Interviewer: The target is an RNA 2',3'-cyclic phosphodiesterase from Bacillota: MRLFFALGFSPATRQAIAQVQQRLRRAAPTARCPAEGNLHLTLAFLGEVPPARLEDATAALEALSPRRLALRLSQIGQFPQEGGLWWLGPEPCPELSALREELIFQLERRGLWYQPGEFRPHVTLARKVSFPGEAPGVEALLPQPLAAPCGRVSLVRSQLTAAGAHYEEVAGKNPPV

The starting design is a 70-residue minibinder: MELIRAYALFKPYGEEYLAEYYRDPGTGESRLYVYDPDGWLDYDVPDIDEDDLDDYASRHSDNYEEIYRR

Backbone model:
């Protein structure tokens, strides 16, 4: 079972992100946008998790300290080696960094593999972005930063197909009430 | 064409792509198709040798897993 940990967003936040996607697609009609229901912020990829290790992954989730996060999504950019991928990113958030570090600790103490690398929190807006003219300025795409209250951490199953990845939450942990 | 092998490619920054390797049993022609997570063909590679697939996957990802072999 292919698994990753993610933060999800409320329907209202997903709709606000989808409006940024629509503005981007108006400027770059060939852009390929993830479905609104698939918008997320990845915390860690586990890759293929054997059935015998699924309980360890859910135990890592349950061991996390619950957190209420108030992300401010204010940055738009692209990854240097992924021409055409555009993302929406949060301002630096110590509580998000602490959540990521706690998750990594819980995975490592259980001997679970995760994709190594620098944590670069982002929400994928679109792929294959190509502008016929000049790229729009950030302010044209994102007139003001988006408030994104969140805190539910999900363990998500990814099923890779040529028709797209299917994402299914297999477990989740809510923020404090 | 027939599906022979498939890979999960971990791209930088947490993106996971699907690579599917096909071969035509009649002509021997082969092709690797690489799909993004939204199900769009990102690119394809004609006439790649099956023996080169692991090296190709390693060079085009931060990490990879073979998820299917005929």
């Amino acid at each position: 079972m292919r698994l990753f940990f993610a933060l999800g967003f409320s329907p209202a936040t997903r709709q606000a992100i989808a409006q940024v996607q629509q503005r981007l697609r108006r400027a770059a009609p060939t852009a390929r946008c993830p479905a609104e229901g698939n918008l997320h912020l990845t915390l860690a990829f586990l890759g293929e998790v054997p059935p015998a290790r699924l309980e360890d992954a859910t135990a890592a989730l349950e061991a996390l300290s619950p957190r209420r996060l108030a992300l401010r999504l204010s940055q738009i950019g692209q990854f240097p080696q992924e021409g055409g991928l555009w993302w929406l990113g949060p301002e630096p958030c110590p509580e998000l960094s602490a959540l990521r570090e706690e998750l990594i600790f819980q995975l490592e103490r259980r001997g679970l593999w995760y994709q190594p690398g620098e944590f670069r929190p982002h929400v994928t807006l679109a792929r294959k972005v190509s502008f016929p003219g000049e790229a729009p300025g950030v302010e044209a795409l994102l007139p003001q930063p988006l408030a994104a209250p969140c805190g539910r951490v999900s363990l998500v199953r990814s099923q890779l197909t040529a028709a797209g990845a299917h994402y299914e939450e297999v477990a989740g942990k809510n923020p404090p009430v | 064409m027939e599906l022979i092998r498939a890979y999960a490619l971990f791209k930088p920054y947490g993106e996971e792509y699907l690579a599917e390797y096909y071969r035509d049993p009649g002509t021997g022609e082969s092709r690797l198709y690489v799909y993004d997570p939204d199900g769009w063909l990102d690119y394809d590679v004609p006439d790649i040798d099956e023996d080169d697939l692991d090296d190709y996957a390693s060079r085009h990802s931060d990490n990879y897993e073979e998820i299917y072999r005929r």

Where do they meet?

Designer: Across the target's strands and neighbouring loops. Binder Phe10 rests on target Phe45 and Trp113, and binder Tyr13 on target Phe79 and Arg120. Acidic binder residues pair with target Arg2, Arg127 and Lys128. All these complexes are modelled, and every outcome is predicted rather than measured.

Interviewer: Any binding penalty from the binder substitutions Ala8→Leu + Pro12→Leu + Asp36→Glu?

Designer: Yes, a large predicted penalty. Ala8 and Pro12, in the first strand, only graze the target, while loop residue Asp36 lies against target Arg127. The variant has no reliable placement, so the cause is unclear.

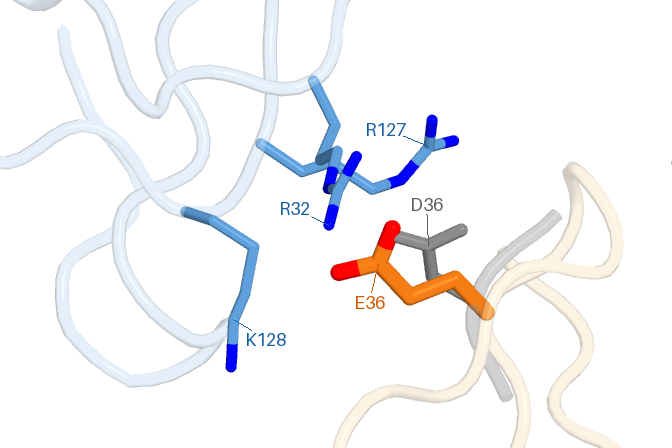
Asp36→Glu, with the old side chain gray, the new one orange, and target Arg32, Arg127 and Lys128 blue. Throughout, dashed lines are the polar contacts of just the one model drawn; the discussion ignores those that don't recur across predictions.

Interviewer: How does Leu18→Ala + Asp36→Phe + Asn63→Gln affect the bound state?

Designer: It is predicted to be greatly destabilised, with no dependable pose. Leu18, in the second strand, covers target Leu160 and Thr161. Alanine may be too small there, but the other substitutions could also contribute.

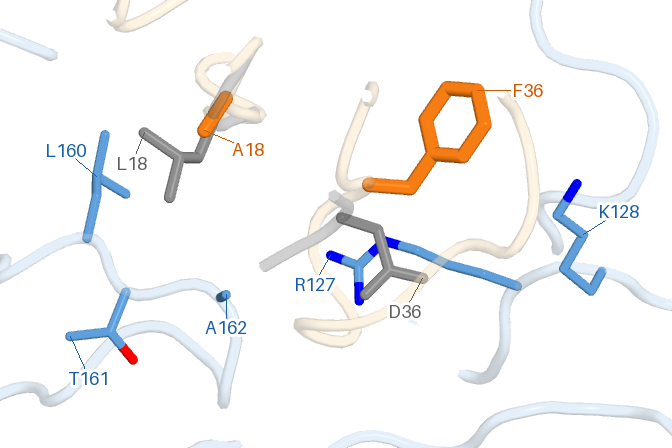
Asp36→Phe and Leu18→Ala, overlaid on the earlier pose, near target Arg127 and Leu160.

Interviewer: Would Gly14→Glu + Glu16→Asp + Asp62→Glu make a stronger or weaker binder?

Designer: Weaker, by prediction. Glu14 gains a salt bridge to target Arg127, but the shorter Asp16 loses target Leu160, and binder Glu15 loses its hydrogen bond to target Thr124. Glu62 makes no lasting contact. The losses may outweigh the new charge pair.

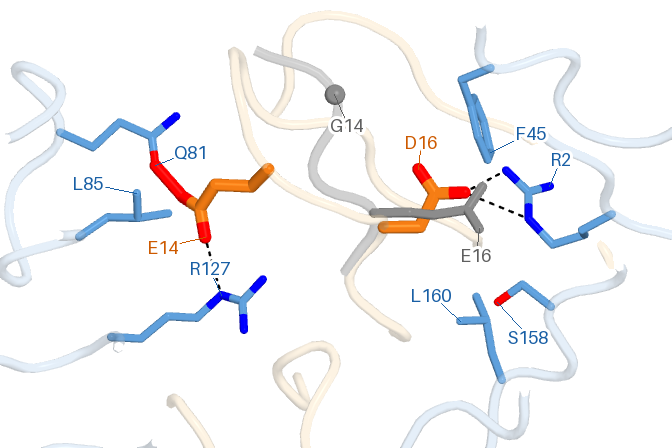
Glu16→Asp and Gly14→Glu near target Arg2, Phe45, Arg127 and Leu160.

Interviewer: Does Phe10→Tyr + Leu18→Trp + Tyr35→Phe give the target a stronger partner?

Designer: No, a weaker one is expected. These strand positions originally touch target Phe45, Leu160 and Ala162, respectively. With three patches changed and the placement uncertain, no single substitution can be blamed.

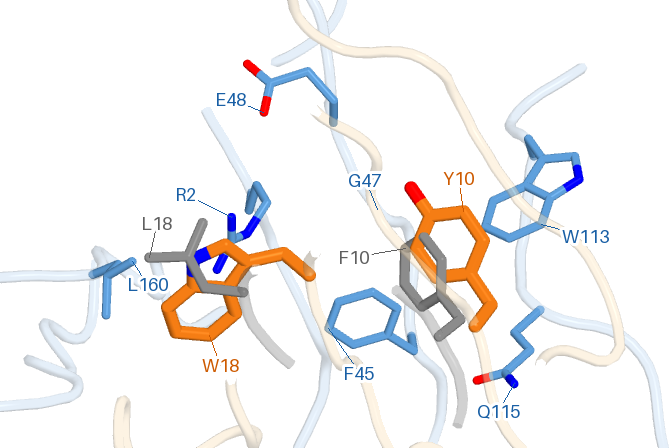
Phe10→Tyr and Leu18→Trp near target Phe45, Trp113 and Leu160.

Interviewer: Where does Tyr13→Arg + Tyr35→Phe + Glu65→Ile stand against the starting design?

Designer: Far behind in predicted binding, without a credible pose. Arg13 would put positive charge beside target Arg120, and Ile65 cannot keep Glu65's salt bridge to target Arg2. Either might hurt.

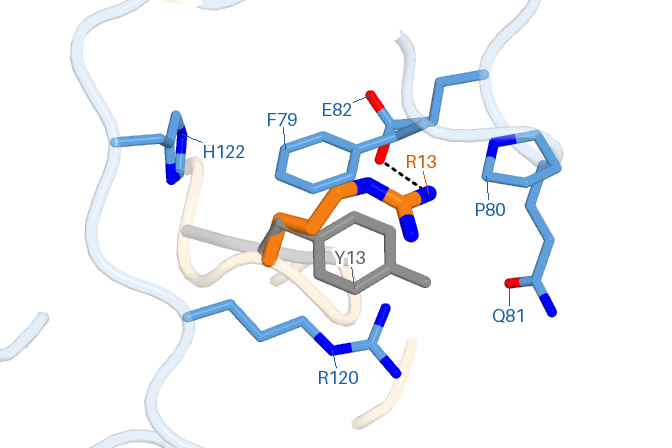
Tyr13→Arg near target Phe79, Pro80 and Arg120.

Interviewer: How would binding shift with Gly14→Ala?

Designer: It is predicted to strengthen. The loop glycine has no stable contact, whereas alanine touches target Glu82 and its backbone hydrogen-bonds to target Arg127. Binder Tyr13 and Glu15 gain bonds to target His122 and His40, though some other contacts go. The methyl group may steady the loop. This becomes the working design.

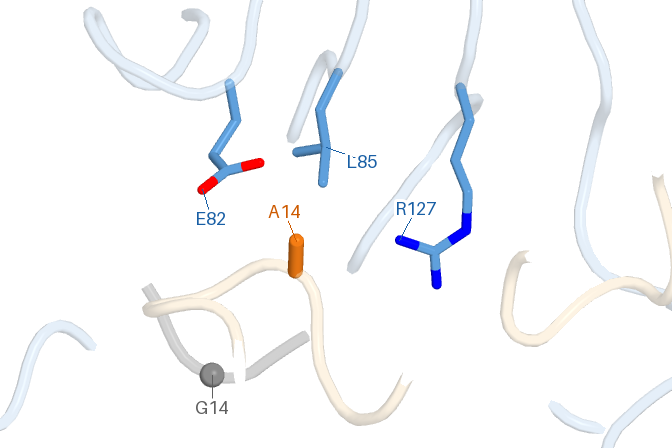
Gly14→Ala, with the old binder overlaid on the new pose, near target Glu82, Leu85 and Arg127.

Interviewer: Any penalty from adding Asn63→Gln?

Designer: Yes, a predicted penalty. The longer side chain, in the fifth strand, settles against target Trp113, but binder Tyr13 and Ala14 lose their new contacts with target His122 and Glu82. A local gain may come at that loop's expense.

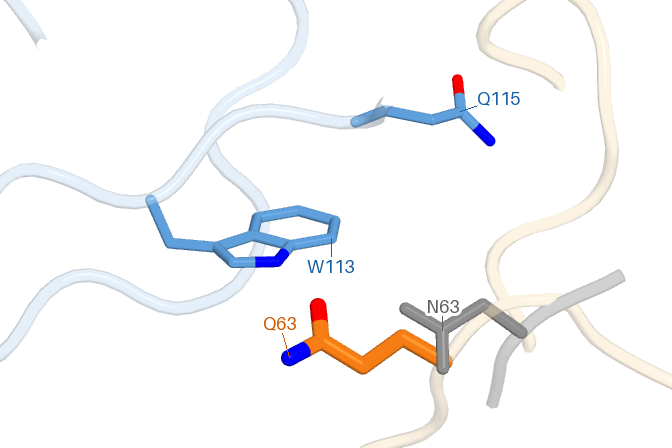
Asn63→Gln near target Trp113 and Gln115.

Interviewer: How would you characterise the impact of Phe10→Leu?

Designer: The modelled bound state is sharply destabilised. In the working design, Phe10 leans on target Gln115. Leucine may not replace the ring in this arrangement, though there is no trustworthy pose to show why.

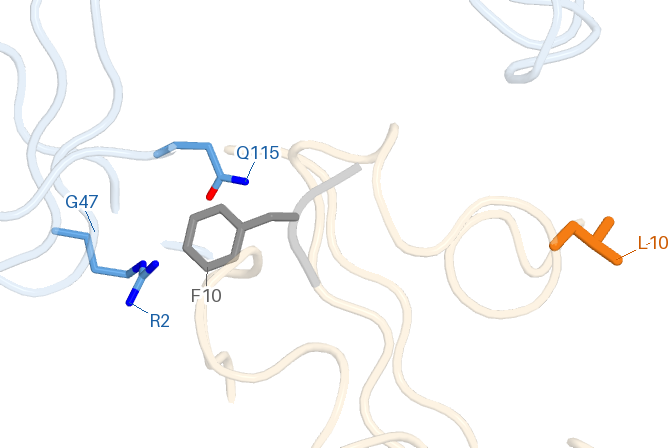
Phe10→Leu, overlaid on the earlier pose, near target Arg2, Gly47 and Gln115.

Interviewer: Stronger or weaker with Glu16→Ser + Leu18→Trp + Glu65→Gln?

Designer: Stronger, in the prediction, and the pose shifts. Both glutamates give up salt bridges to target Arg2, while Trp18 spreads across that arginine and target Ser158, Gln159, Leu160 and Ala165. Ser16 still touches target Phe45, and Gln65 hydrogen-bonds to the backbone of target Glu48. Trp18 also appears in an earlier losing design, so context seems important: perhaps the small serine leaves it room. All three join the working design.

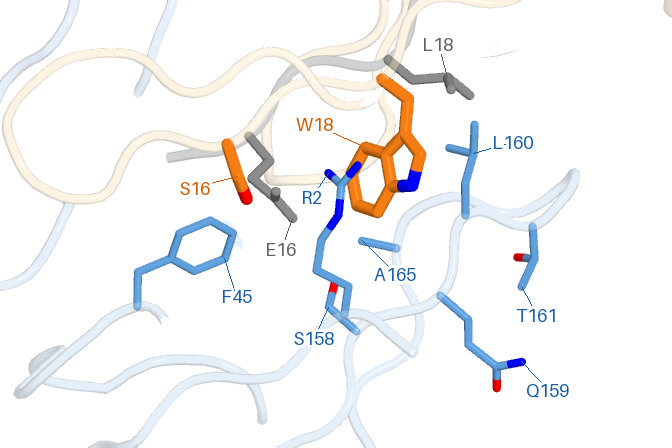
Leu18→Trp and Glu16→Ser near target Arg2, Phe45, Leu160 and Ala165.

Interviewer: Could you check whether Tyr7→Glu + Trp18→Gln + Gln65→Lys makes a stronger partner?

Designer: No, a much weaker one is predicted, with no settled placement. Losing the broad tryptophan surface is a plausible cause, although charges also change beside target Arg2 and Glu48.

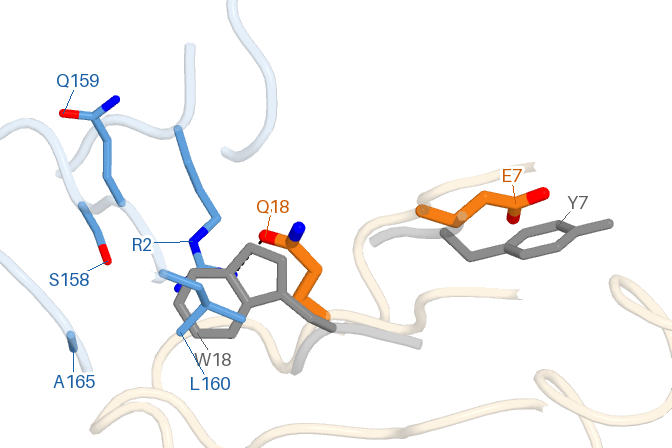
Trp18→Gln and Tyr7→Glu near target Arg2, Ser158 and Leu160.

Interviewer: Where does Trp18→Leu + Pro37→Asp + Asp38→Phe stand relative to the working design?

Designer: Far behind, as computed. Of the tryptophan's partners, Leu18 keeps only target Leu160. Asp37 takes over Asp38's salt bridge to target Arg127 and Phe38 adds packing, but binder Glu15 loses its own bridge to that arginine. The new loop contacts apparently cannot compensate.

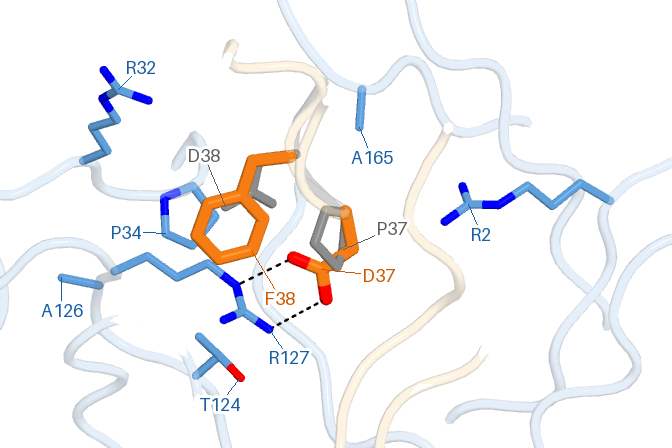
Asp38→Phe and Pro37→Asp near target Pro34, Thr124 and Arg127.

Interviewer: How would binding respond to Tyr7→Phe + Phe10→Asp + Asp38→Pro?

Designer: It is expected to weaken greatly, and no convincing pose emerges. Asp10 would bring charge against target Phe45 and Trp113, while Pro38 removes a salt bridge to target Arg127 and lacks a backbone NH. Both look costly.

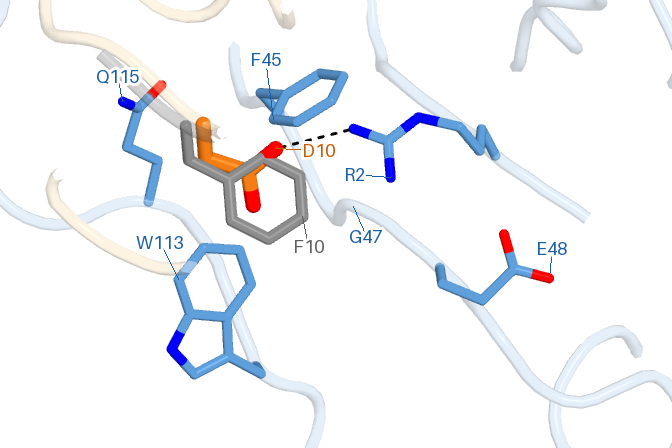
Phe10→Asp near target Phe45, Gly47 and Trp113.

Interviewer: Any binding penalty from Phe10→Leu + Asn63→His + Ile67→Thr?

Designer: None; the prediction is a bonus. Leu10 retains target Phe45 and Trp113, position 63 moves from target Trp113 to Pro116, and Thr67 offers target Glu48 a more polar neighbour. Binder Tyr13, Ala14 and Ser16 gain hydrogen bonds. Leu10 alone fares badly in the earlier background, so its companions or the shifted pose probably matter. All three are carried forward.

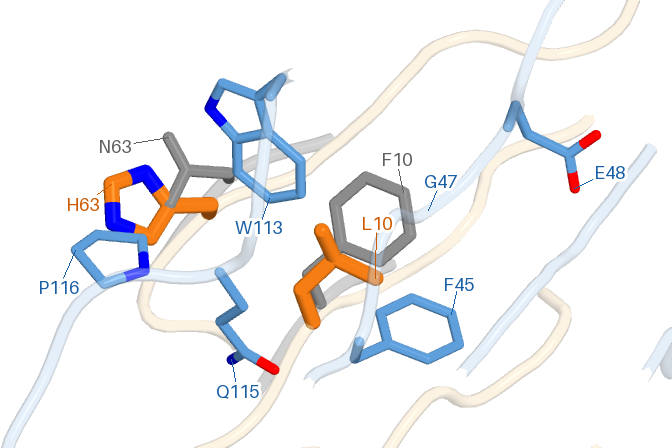
Phe10→Leu and Asn63→His near target Phe45, Trp113 and Pro116.

Interviewer: What does Ala14→Glu + Glu15→Asn + Ser16→Asp do to the bound state?

Designer: It is destabilised in the model. Asn15 finds new hydrogen bonds but surrenders the salt bridge to target Arg127. Glu14 picks that up, and Asp16 pairs with target Arg2. However, Glu14 also sits close to target Glu82, and repulsion may offset those gains.

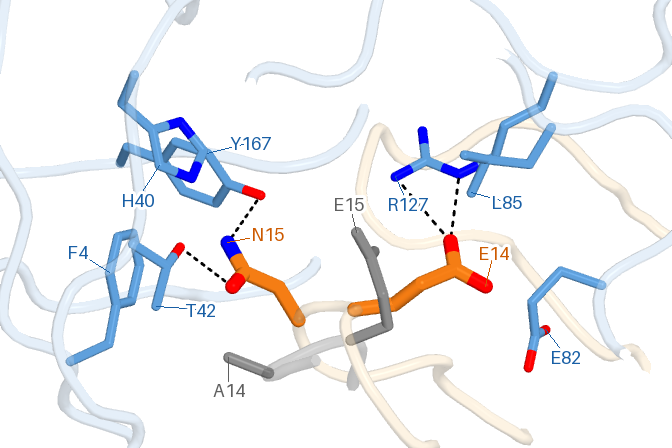
Glu15→Asn and Ala14→Glu near target His40, Thr42, Glu82 and Arg127.

Interviewer: Would you call the Gly39→Ala design stronger or weaker?

Designer: Much weaker, by prediction, with no reliable pose. Gly39 only brushes target Leu160, Gly164 and Ala165. The binder loop may need a backbone shape that favours glycine, or lack room for a methyl group.

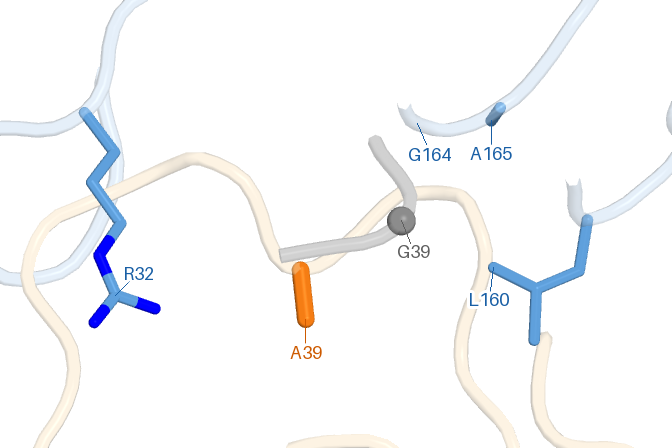
Gly39→Ala, overlaid on the earlier pose, near target Leu160, Gly164 and Ala165.

Interviewer: Does Glu15→Phe + Ser16→Pro + Asp38→Leu offer a stronger partner than the working design?

Designer: No, a far weaker one is predicted. Positions 15 and 38 both lose salt bridges to target Arg127, and Phe15 finds no steady contact. Pro16 drops the hydrogen bond to target Arg2. Binder Asp36 gains a bridge to target Arg127, seemingly too little to compensate.

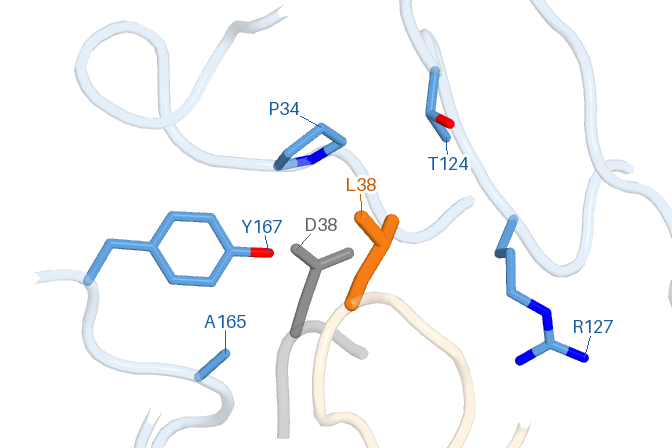
Asp38→Leu near target Pro34, Arg127 and Ala165.

Interviewer: Where would Tyr13→Phe stand?

Designer: Far behind the working design in predicted binding, and its placement is uncertain. Tyr13 lies against target Phe79 and Arg120 and hydrogen-bonds to the latter. Only the hydroxyl is removed, which suggests that this group matters.

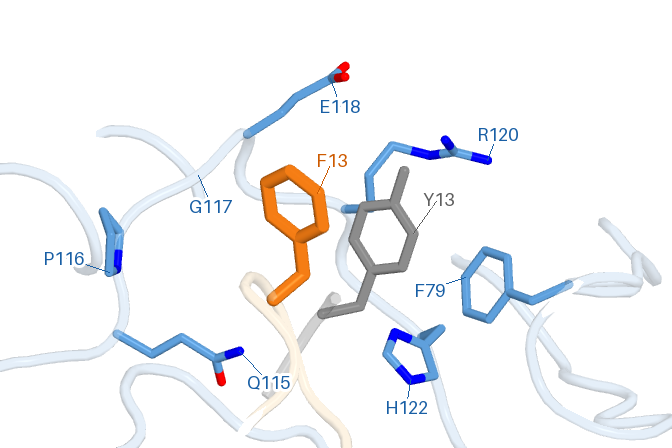
Tyr13→Phe, overlaid on the earlier pose, near target Phe79, Arg120 and His122.

Interviewer: How would binding shift with Ala8→Met + Leu10→Ile + Asp42→Tyr?

Designer: It is predicted to weaken. Met8 adds packing around target Phe45, and Ile10 keeps leucine's partners. But Tyr42, in the fourth strand, loses the salt bridge to target Lys128 while keeping the backbone bond. That charge pair may be worth more than the added packing.

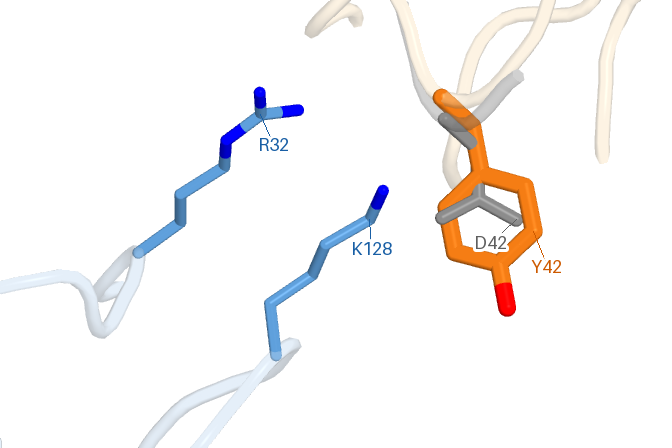
Asp42→Tyr near target Arg32 and Lys128.

Interviewer: Which design is best overall?

Designer: The one carrying Phe10→Leu + Gly14→Ala + Glu16→Ser + Leu18→Trp + Asn63→His + Glu65→Gln + Ile67→Thr. It is predicted to bind far better than the start, with a confidently modelled interface. Its sequence is: MELIRAYALLKPYAESYWAEYYRDPGTGESRLYVYDPDGWLDYDVPDIDEDDLDDYASRHSDHYQETYRR

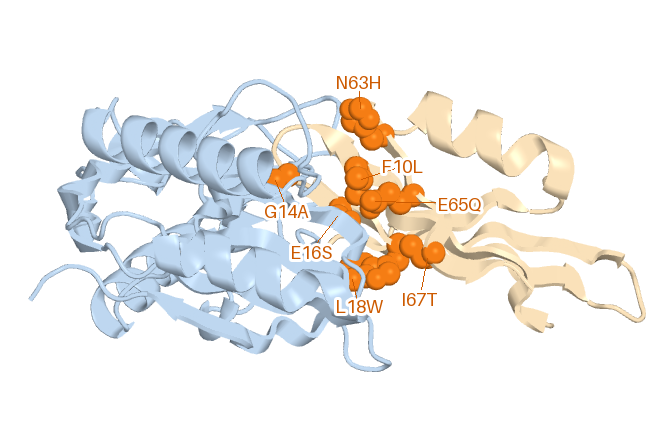
The final complex, with the target pale blue, the binder pale orange, and side chains that differ from the start as orange spheres.

Interviewer: What does this target want from a binder?

Designer: The predictions favour tryptophan at binder position 18, spanning target Arg2 and the Leu160 region, alongside a small serine at 16. They favour a hydrophobic side chain at 10 against target Phe45 and Trp113, with the best choice depending on context. Tyrosine at 13 supplies both a ring and a hydroxyl for target Arg120, and alanine suits 14.

Acids at binder positions 15, 38 and 42 complement target Arg127 and Lys128, while neutral polar residues at 65 and 67 suit target Glu48, though that evidence comes from combined substitutions.

The predictions argue against removing the Tyr13 hydroxyl or enlarging Gly39. Less directly, they also discourage shrinking Trp18, placing acids at 10 or 14, and trading the salt bridges to target Arg127 and Lys128 for hydrophobic bulk.